Interviewer: What is the starting design, and how does it sit? It is a nanobody against the molybdopterin synthase sulfur carrier subunit from Hyphomicrobiales, with both chains numbered sequentially rather than by an antibody scheme.

Target: MKIIFFAKIREIIGKEEENIAFPENVRTVNDMLSFLKEYNKIYYNVFENYDFLIACDEELVDMDYNISKTKEIAIFPPVTGG

Starting nanobody: QVQLQESGGGLVQPGGSLRLSCAASGDISIFDMMGWYRQSPGKQRELVATIISDGGKLHVYSVKGRFTISRENAKNAWYLQMNSLKPEDTGVYYCHAEDEDEESSWGQGTQVTVSS

Backbone model:
């Protein structure tokens, strides 16, 4: 699984992309976020303290989206309201 | 300061199509992110499509199935093609852009109403 970070999210994490083989019990976006929080404390900080949006294979998705067939995930900030 | 102006909104029947345009007052090549948000009454503003420029490569993300974002750098504009419109697509549509310094620009909004 390739994960691409953009804008402020990339700056905080300190890398453009991450390549991770998820366990079979990681099935949804929400499962993936939980796994990443335990994988690295920087991911824990970002996902707990900053707003972000998720896209899977060019599609904007919610937390329940199944990622078992997903090849690429993008994580980037939403715009602030002004 | 770059100014953004939407056009192309209006009233359309379910199943119809609209093409929204965002015209910028300056060079859009300065933007790392260009997109479209919508807001329905009583709901929060939500992203419906974006183009992200990163190291000269373009990444395009949109809600599944019915909306396509595109840009024309030569015209300082980007577009949202909306097909197979449904009543739940009703709302105010805003174009948005963000430069490399994370400075945001917003349009004033254009009303899209999908009703029989």
């Amino acid at each position: 699984m390739k994960i691409i970070f953009f804008a402020k999210i990339r700056e905080i994490i300190g890398k453009e992309e991450e390549n991770i083989a998820f366990p079979e019990n990681v099935r949804t976006v929400n499962d993936m976020l939980s796994f990443l929080k335990e994988y690295n404390k920087i991911y824990y900080n970002v996902f707990e303290n900053y707003d972000f949006l998720i896209a899977c294979d060019e599609e904007l998705v919610d937390m329940d989206y199944n990622i078992s067939k997903t090849k690429e995930i993008a994580i980037f900030p939403p715009v602030t309201g002004g | 300061q770059v100014q953004l102006q939407e056009s192309g909104g209006g009233l359309v029947q379910p199943g119809g199509s609209l093409r929204l345009s965002c015209a910028a007052s300056g060079d859009i090549s300065i933007f790392d992110m260009m997109g479209w948000y919508r807001q329905s009454p009583g709901k929060q503003r939500e992203l419906v499509a974006t183009i992200i420029s990163d190291g000269g490569k373009l990444h395009v993300y949109s809600v599944k199935g019915r909306f396509t974002i595109s840009r024309e750098n030569a015209k300082n504009a980007w577009y949202l093609q909306m097909n197979s419109l449904k009543p739940e697509d009703t709302g105010v549509y805003y174009c948005h852009a963000e430069d490399e310094d994370e400075e945001s620009s917003w349009g004033q909004g254009t009303q899209v109403t999908v009703s029989s």

Designer: The structures and binding outcomes are all computational estimates, and none has been measured. The nanobody's CDR2 and nearby framework cover a hydrophobic patch that includes the target's F6, L53, L60 and F76. Nanobody S62 makes backbone hydrogen bonds with target E58 and L60, and nanobody D54 forms a salt bridge with target R10. Near the target's C-terminus, V79 lies against the nanobody's Y37, H96 and W106.

Interviewer: The first candidate carries the nanobody mutations M33W and H96Y. What do the original residues touch?

Designer: M33, in CDR1, grazes the target's A7, F76 and P77, while H96, in CDR3, rests on target V79. The pair ranks far worse, and no reliable pose emerges. Two larger rings may crowd the interface, though either could be responsible.

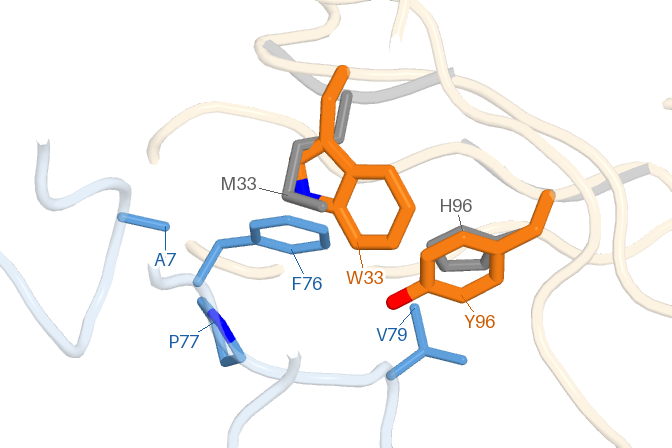
M33W and H96Y are overlaid on the earlier pose by target A7, F76, P77 and V79, with old side chains gray, new ones orange and target residues blue. Only one of the repeated predictions is pictured each time, with dashes for its possible hydrogen bonds; the text follows the consensus of the predictions, so the two can differ.

Interviewer: What about I52L with S104L?

Designer: I52, in CDR2, sits against the target's F6 and F76, and S104, in CDR3, just brushes its V79. These mutations are expected to reduce affinity sharply, leaving the pose uncertain. Leucine is as large as isoleucine but branches differently, which might spoil the fit against those rings.

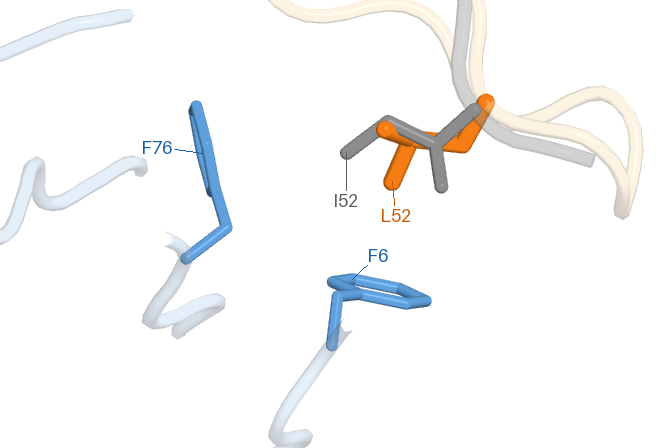
I52L is overlaid on the earlier pose beside target F6 and F76.

Interviewer: And M33L with E98L?

Designer: Both original residues make only glancing contact, M33 as before and CDR3's E98 with target V79. The change is computed to be highly unfavorable. Without a dependable pose, I can only say that two leucines beside a hydrophobic surface are not enough.

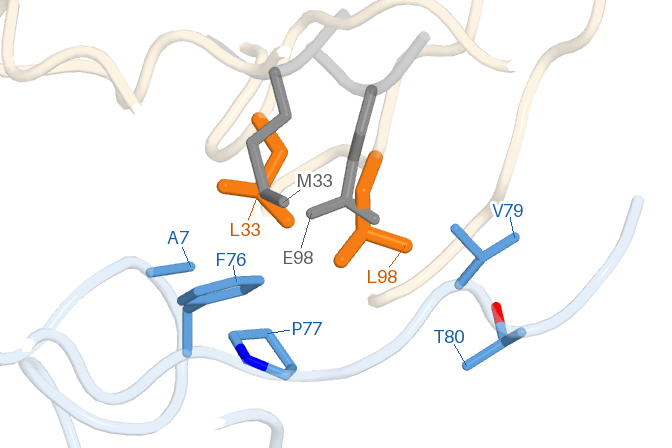
M33L and E98L are shown with target A7, F76, P77, V79 and T80.

Interviewer: How does T50K with S104A fare?

Designer: T50, in CDR2, lies against target F76, and S104 is at the fringe of target V79. This is predicted to destabilize the complex severely, with no convincing arrangement left. Burying lysine's long, charged side chain in a hydrophobic patch is a plausible cause.

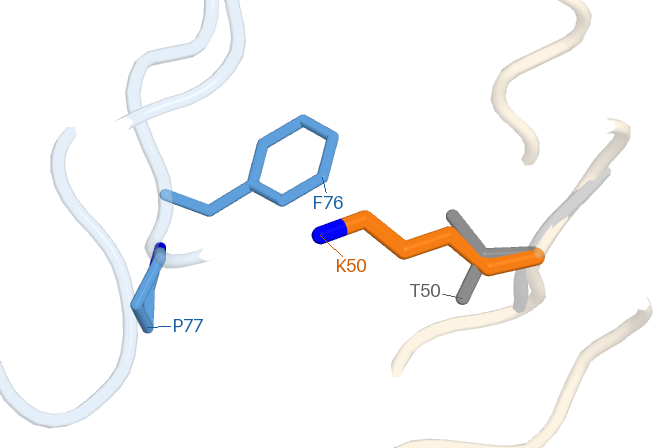
T50K is overlaid on the earlier pose near target F76 and P77.

Interviewer: Suppose we combine I52F and E102M.

Designer: I52 contacts the two target phenylalanines. E102, in CDR3, touches target K8 and hydrogen bonds to its backbone, but lies near the like-charged target E11. The candidate ranks far worse and has no trustworthy pose. The ring may be too bulky, and methionine cannot make glutamate's side-chain hydrogen bond.

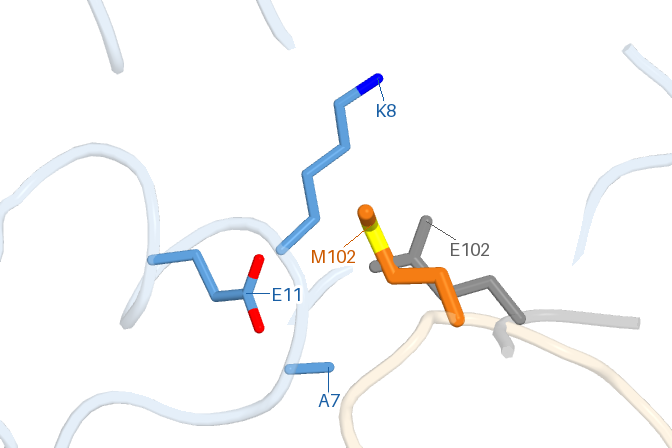
E102M is shown near target A7, K8 and E11.

Interviewer: What happens with I52V and D54S?

Designer: Both CDR2 residues touch target F6, and D54 also pairs with target R10 while sitting near target E16. Binding is predicted to diminish greatly, and the placement becomes unclear. Valine offers less hydrophobic surface and serine cannot form the salt bridge, so both could contribute.

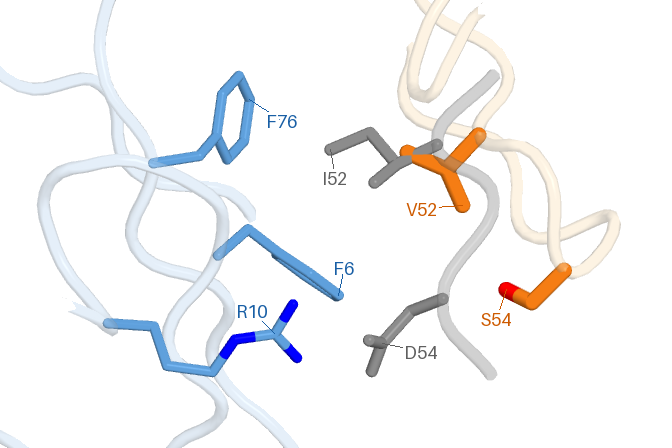
I52V and D54S are overlaid on the earlier pose with target F6, R10 and F76.

Interviewer: And I52Y together with E98D?

Designer: These replace the isoleucine on target F6 and F76 and the glutamate skimming target V79. The result is computed to be strongly unfavorable, again without a credible pose. Tyrosine may not fit where isoleucine does, although the shortened acid cannot be cleared of blame.

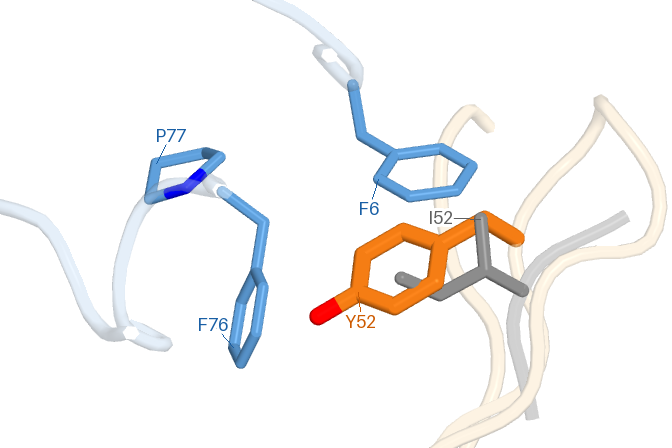
I52Y is shown with target F6, F76 and P77.

Interviewer: What do H96F and E98Y do?

Designer: H96 leans on target V79, which E98 scarcely reaches. Together the mutations are expected to enhance affinity greatly, and this becomes the baseline. Both new rings pack against V79. Nanobody M33 now settles on target F76 and V79, and nanobody Y61 reaches F76. Nanobody Y37 loses its packing on V79 and E102 its packing on target K8, while D54 no longer sits close to target E16. Aromatic surfaces probably suit the valine better than polar ones, but the credit belongs to the pair.

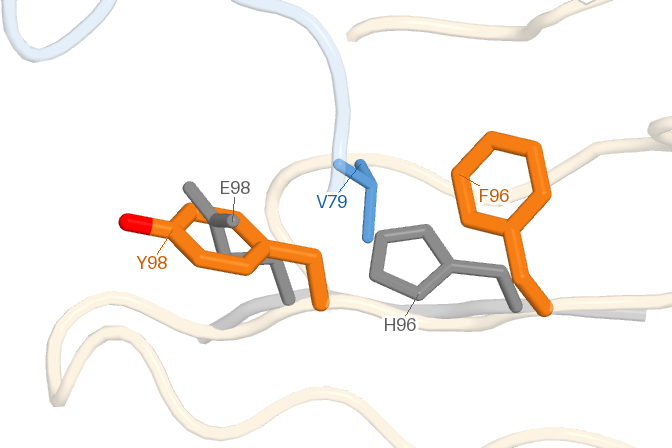
H96F and E98Y are shown beside target V79.

Interviewer: From that baseline, how about D54E and E100D?

Designer: D54 touches target F6 and bridges to target R10, while E100, in CDR3, has no stable contact. The candidate ranks worse. E54 keeps both interactions and adds packing on R10, and D100 remains out of contact, but nanobody Y98 comes off target V79. That loss may matter, showing that a preserved salt bridge guarantees little.

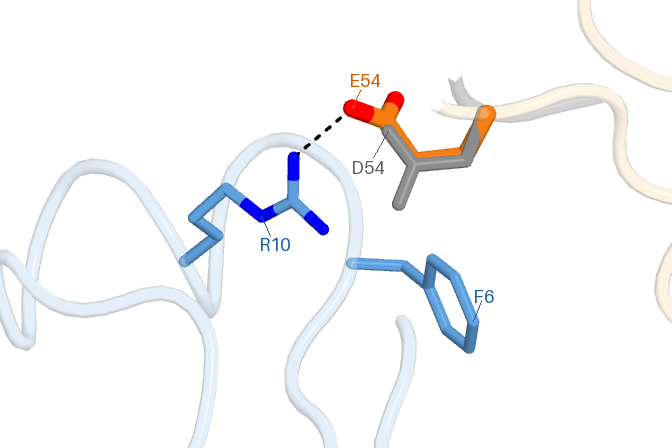
D54E is shown with target F6 and R10.

Interviewer: What about I52L with Y98R?

Designer: I52 covers target F6 and F76, and Y98 lies on target V79. This is predicted to destabilize the complex badly, and no clear pose survives. Arginine brings charge to a hydrophobic contact, but I52L also appeared in an earlier poor candidate, so either may be the cause.

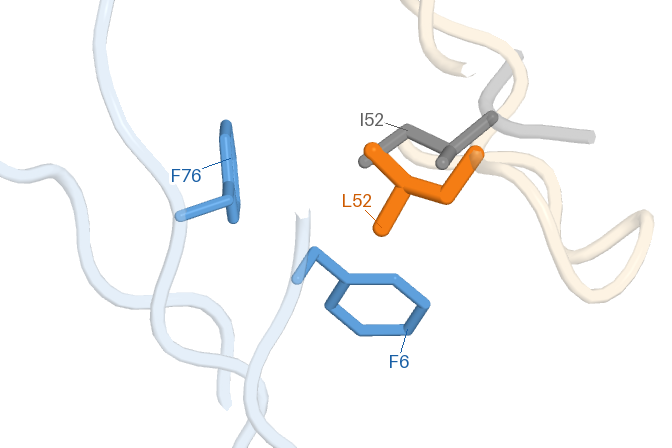
I52L is shown against target F6 and F76.

Interviewer: And M33L with S104G?

Designer: In this baseline, M33 touches target F76 and V79, and S104 hydrogen bonds to the backbone of target T80. The mutations are expected to reduce affinity. L33 keeps only V79, and G104 makes no lasting contact. Nanobody Y37 regains its packing on V79, but T50 leaves F76 and W106 loses a hydrogen bond to the backbone of target G81. Thinner coverage of F76 and a looser hold on the tail could both count.

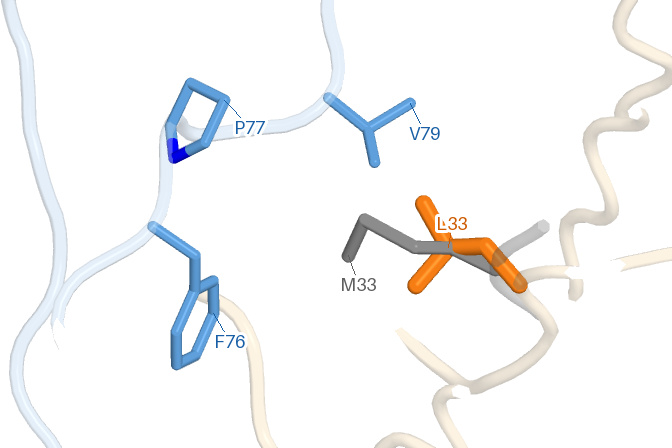
M33L is shown with target F76, P77 and V79.

Interviewer: Where do F96H and E102D lead?

Designer: F96 rests on target V79, and E102 now has no consistent contact. The pair ranks far worse, with the pose unresolved. Since E102 contributes little directly, I suspect the return to the more polar histidine.

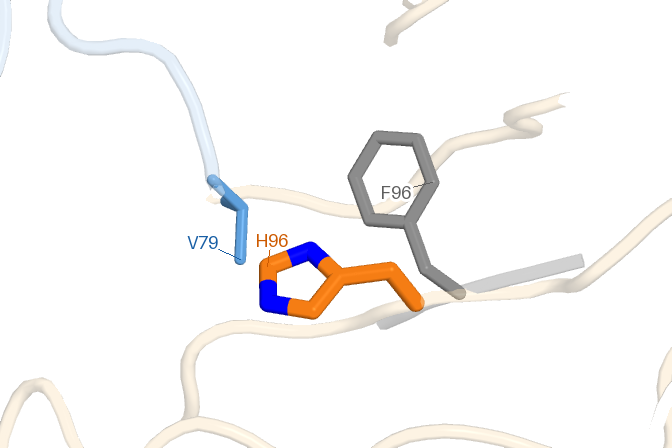
F96H is shown next to target V79.

Interviewer: Take I52N with D54S.

Designer: These remove the isoleucine on the target's phenylalanines and the aspartate paired with its R10. Binding is predicted to diminish drastically, and no pose is reliable. Asparagine is a polar substitute in a greasy spot, and the salt bridge is again impossible.

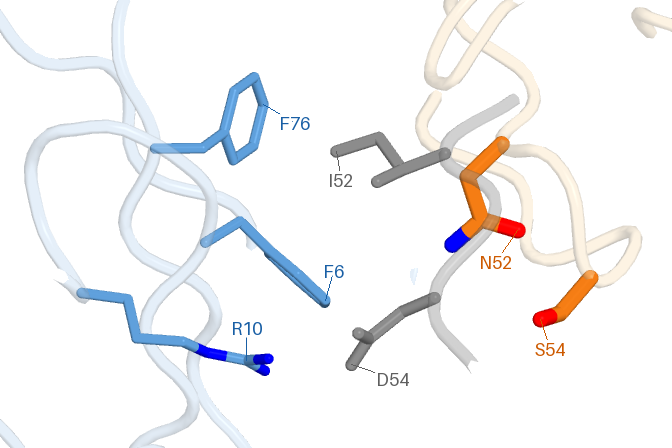
I52N and D54S are overlaid on the earlier pose near target F6, R10 and F76.

Interviewer: How do M33N and Y98G compare with the baseline?

Designer: M33 and Y98 both contact target V79, and M33 also touches target F76. Replacing them is computed to be very unfavorable, leaving no well-defined complex. An amide and a glycine probably strip away too much hydrophobic surface.

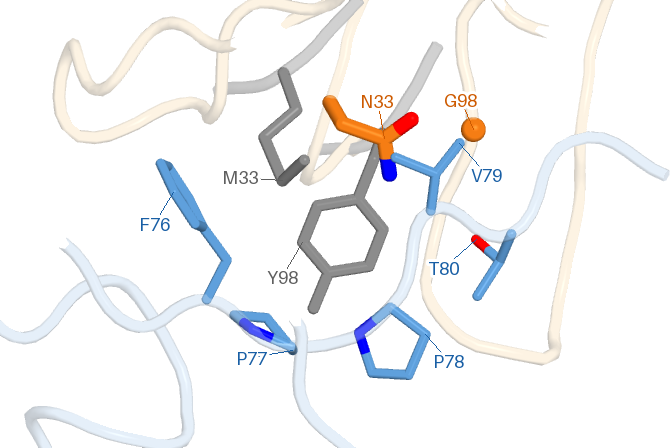
M33N and Y98G are shown with target F76, P77, P78, V79 and T80.

Interviewer: What of F96W and E102I?

Designer: F96 sits on target V79, while E102 has no steady partner. This candidate ranks worse. W96 still touches V79 and I102 gains nothing, but nanobody M33 and Y98 both lose V79, and W106 loses its hydrogen bond to target G81. The larger ring may keep its own contact by displacing its neighbors.

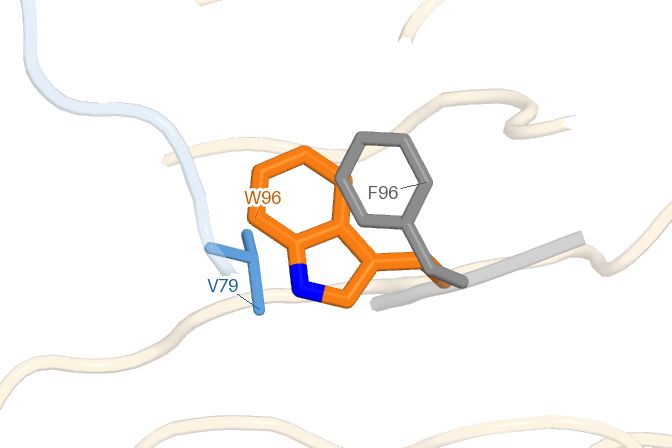
F96W is shown against target V79.

Interviewer: And I52V with F96Y?

Designer: I52 spans target F6 and F76, and F96 meets target V79. Affinity is expected to be reduced markedly. Y96 stays on V79, but V52 reaches only F6. Nanobody T50 loses F76, L47 loses target L53, and M33 trades V79 for target P77. Nanobody L58 picks up F6, while D32 approaches the like-charged target E11. The smaller valine may loosen the hydrophobic patch, though the added hydroxyl could also hurt.

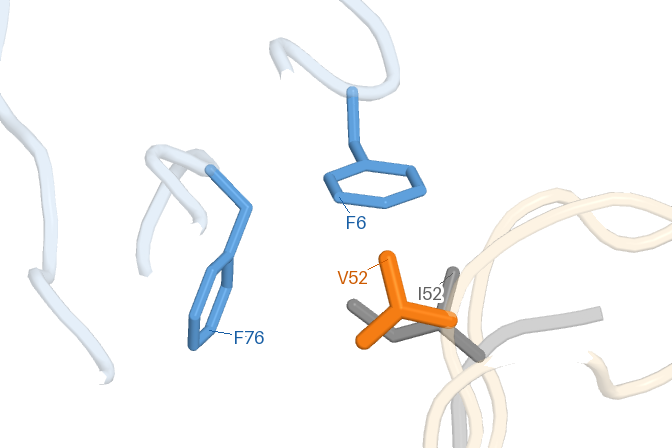
I52V is shown with target F6 and F76.

Interviewer: What about the nanobody mutations D32P and L58D?

Designer: Neither D32 in CDR1 nor L58 in CDR2 holds a steady target contact. The pair is predicted to stabilize the complex and becomes the baseline. The new residues also stay out of contact, and the only addition is nanobody Y61 touching target D57. Proline might stiffen CDR1, but the contacts do not really explain the gain.

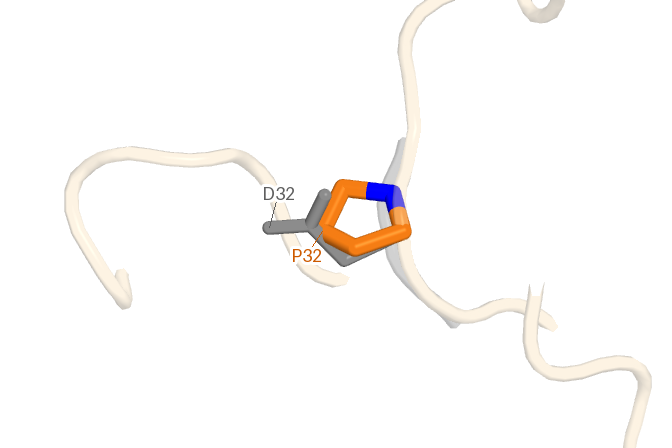
D32P is shown, with no target residue close enough to be drawn.

Interviewer: On that background, what do M34L and E100M do?

Designer: Neither M34 in CDR1 nor E100 has a persistent partner on the target. The mutations are predicted to boost binding, and both are kept. L34 makes no steady contact, but M100 packs on target A7, K8 and E11, and nanobody Y98 extends to target A7 and P77. Nanobody E102 is no longer near E11, while Y61 loses target F76 and S104 its hydrogen bond to target T80. A neutral, flexible methionine probably settles beside E11 more easily than an acid, though L34 may help indirectly.

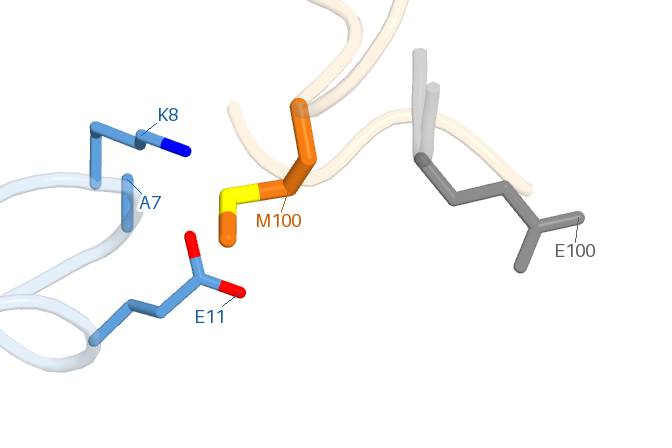
E100M is shown by target A7, K8 and E11, with the old binder overlaid on the new pose.

Interviewer: Which design is best overall?

Designer: That last candidate, carrying D32P, M34L, L58D, H96F, E98Y and E100M. It ranks far better than the start, and its interface is predicted with confidence.

Final nanobody: QVQLQESGGGLVQPGGSLRLSCAASGDISIFPMLGWYRQSPGKQRELVATIISDGGKDHVYSVKGRFTISRENAKNAWYLQMNSLKPEDTGVYYCFAYDMDEESSWGQGTQVTVSS

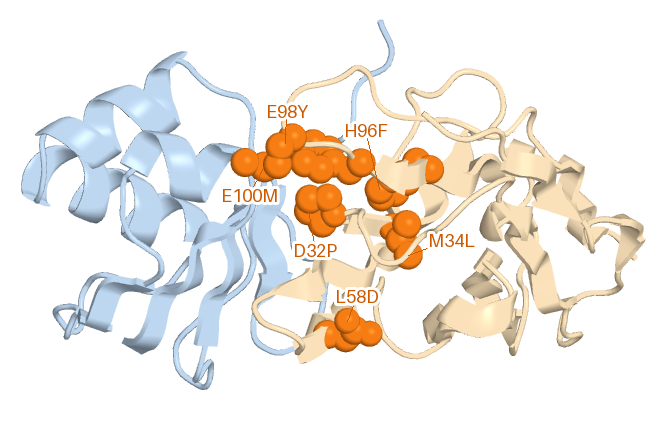
The whole final complex has the target in pale blue, the nanobody in pale orange and the side chains that differ from the start as orange spheres.

Interviewer: So what does this target want from a binder?

Designer: The predictions favor well-fitted hydrophobic coverage of two areas. The target's patch around F6, L60 and F76 takes the nanobody's L47, T50, I52, H59 and Y61, with flexible M33 reaching F76 and P77. Target V79 takes aromatic company from nanobody Y37, F96, Y98 and W106, and nanobody M100 extends the contact to the target's A7, K8 and E11. The polar anchors are nanobody D54 with target R10, S62 with the backbone of target E58 and L60, and Y37 with the backbone of V79.

Mutations always came in pairs, so advice on single positions is an inference. The predictions favor keeping isoleucine at nanobody position 52, methionine at 33 and aspartate at 54, since every candidate that changed them ranks worse. They favor phenylalanine at 96 over histidine, tyrosine or tryptophan. They also argue against putting positive charge at 50 or 98, or shrinking the side chains that cover the target's F76 and V79.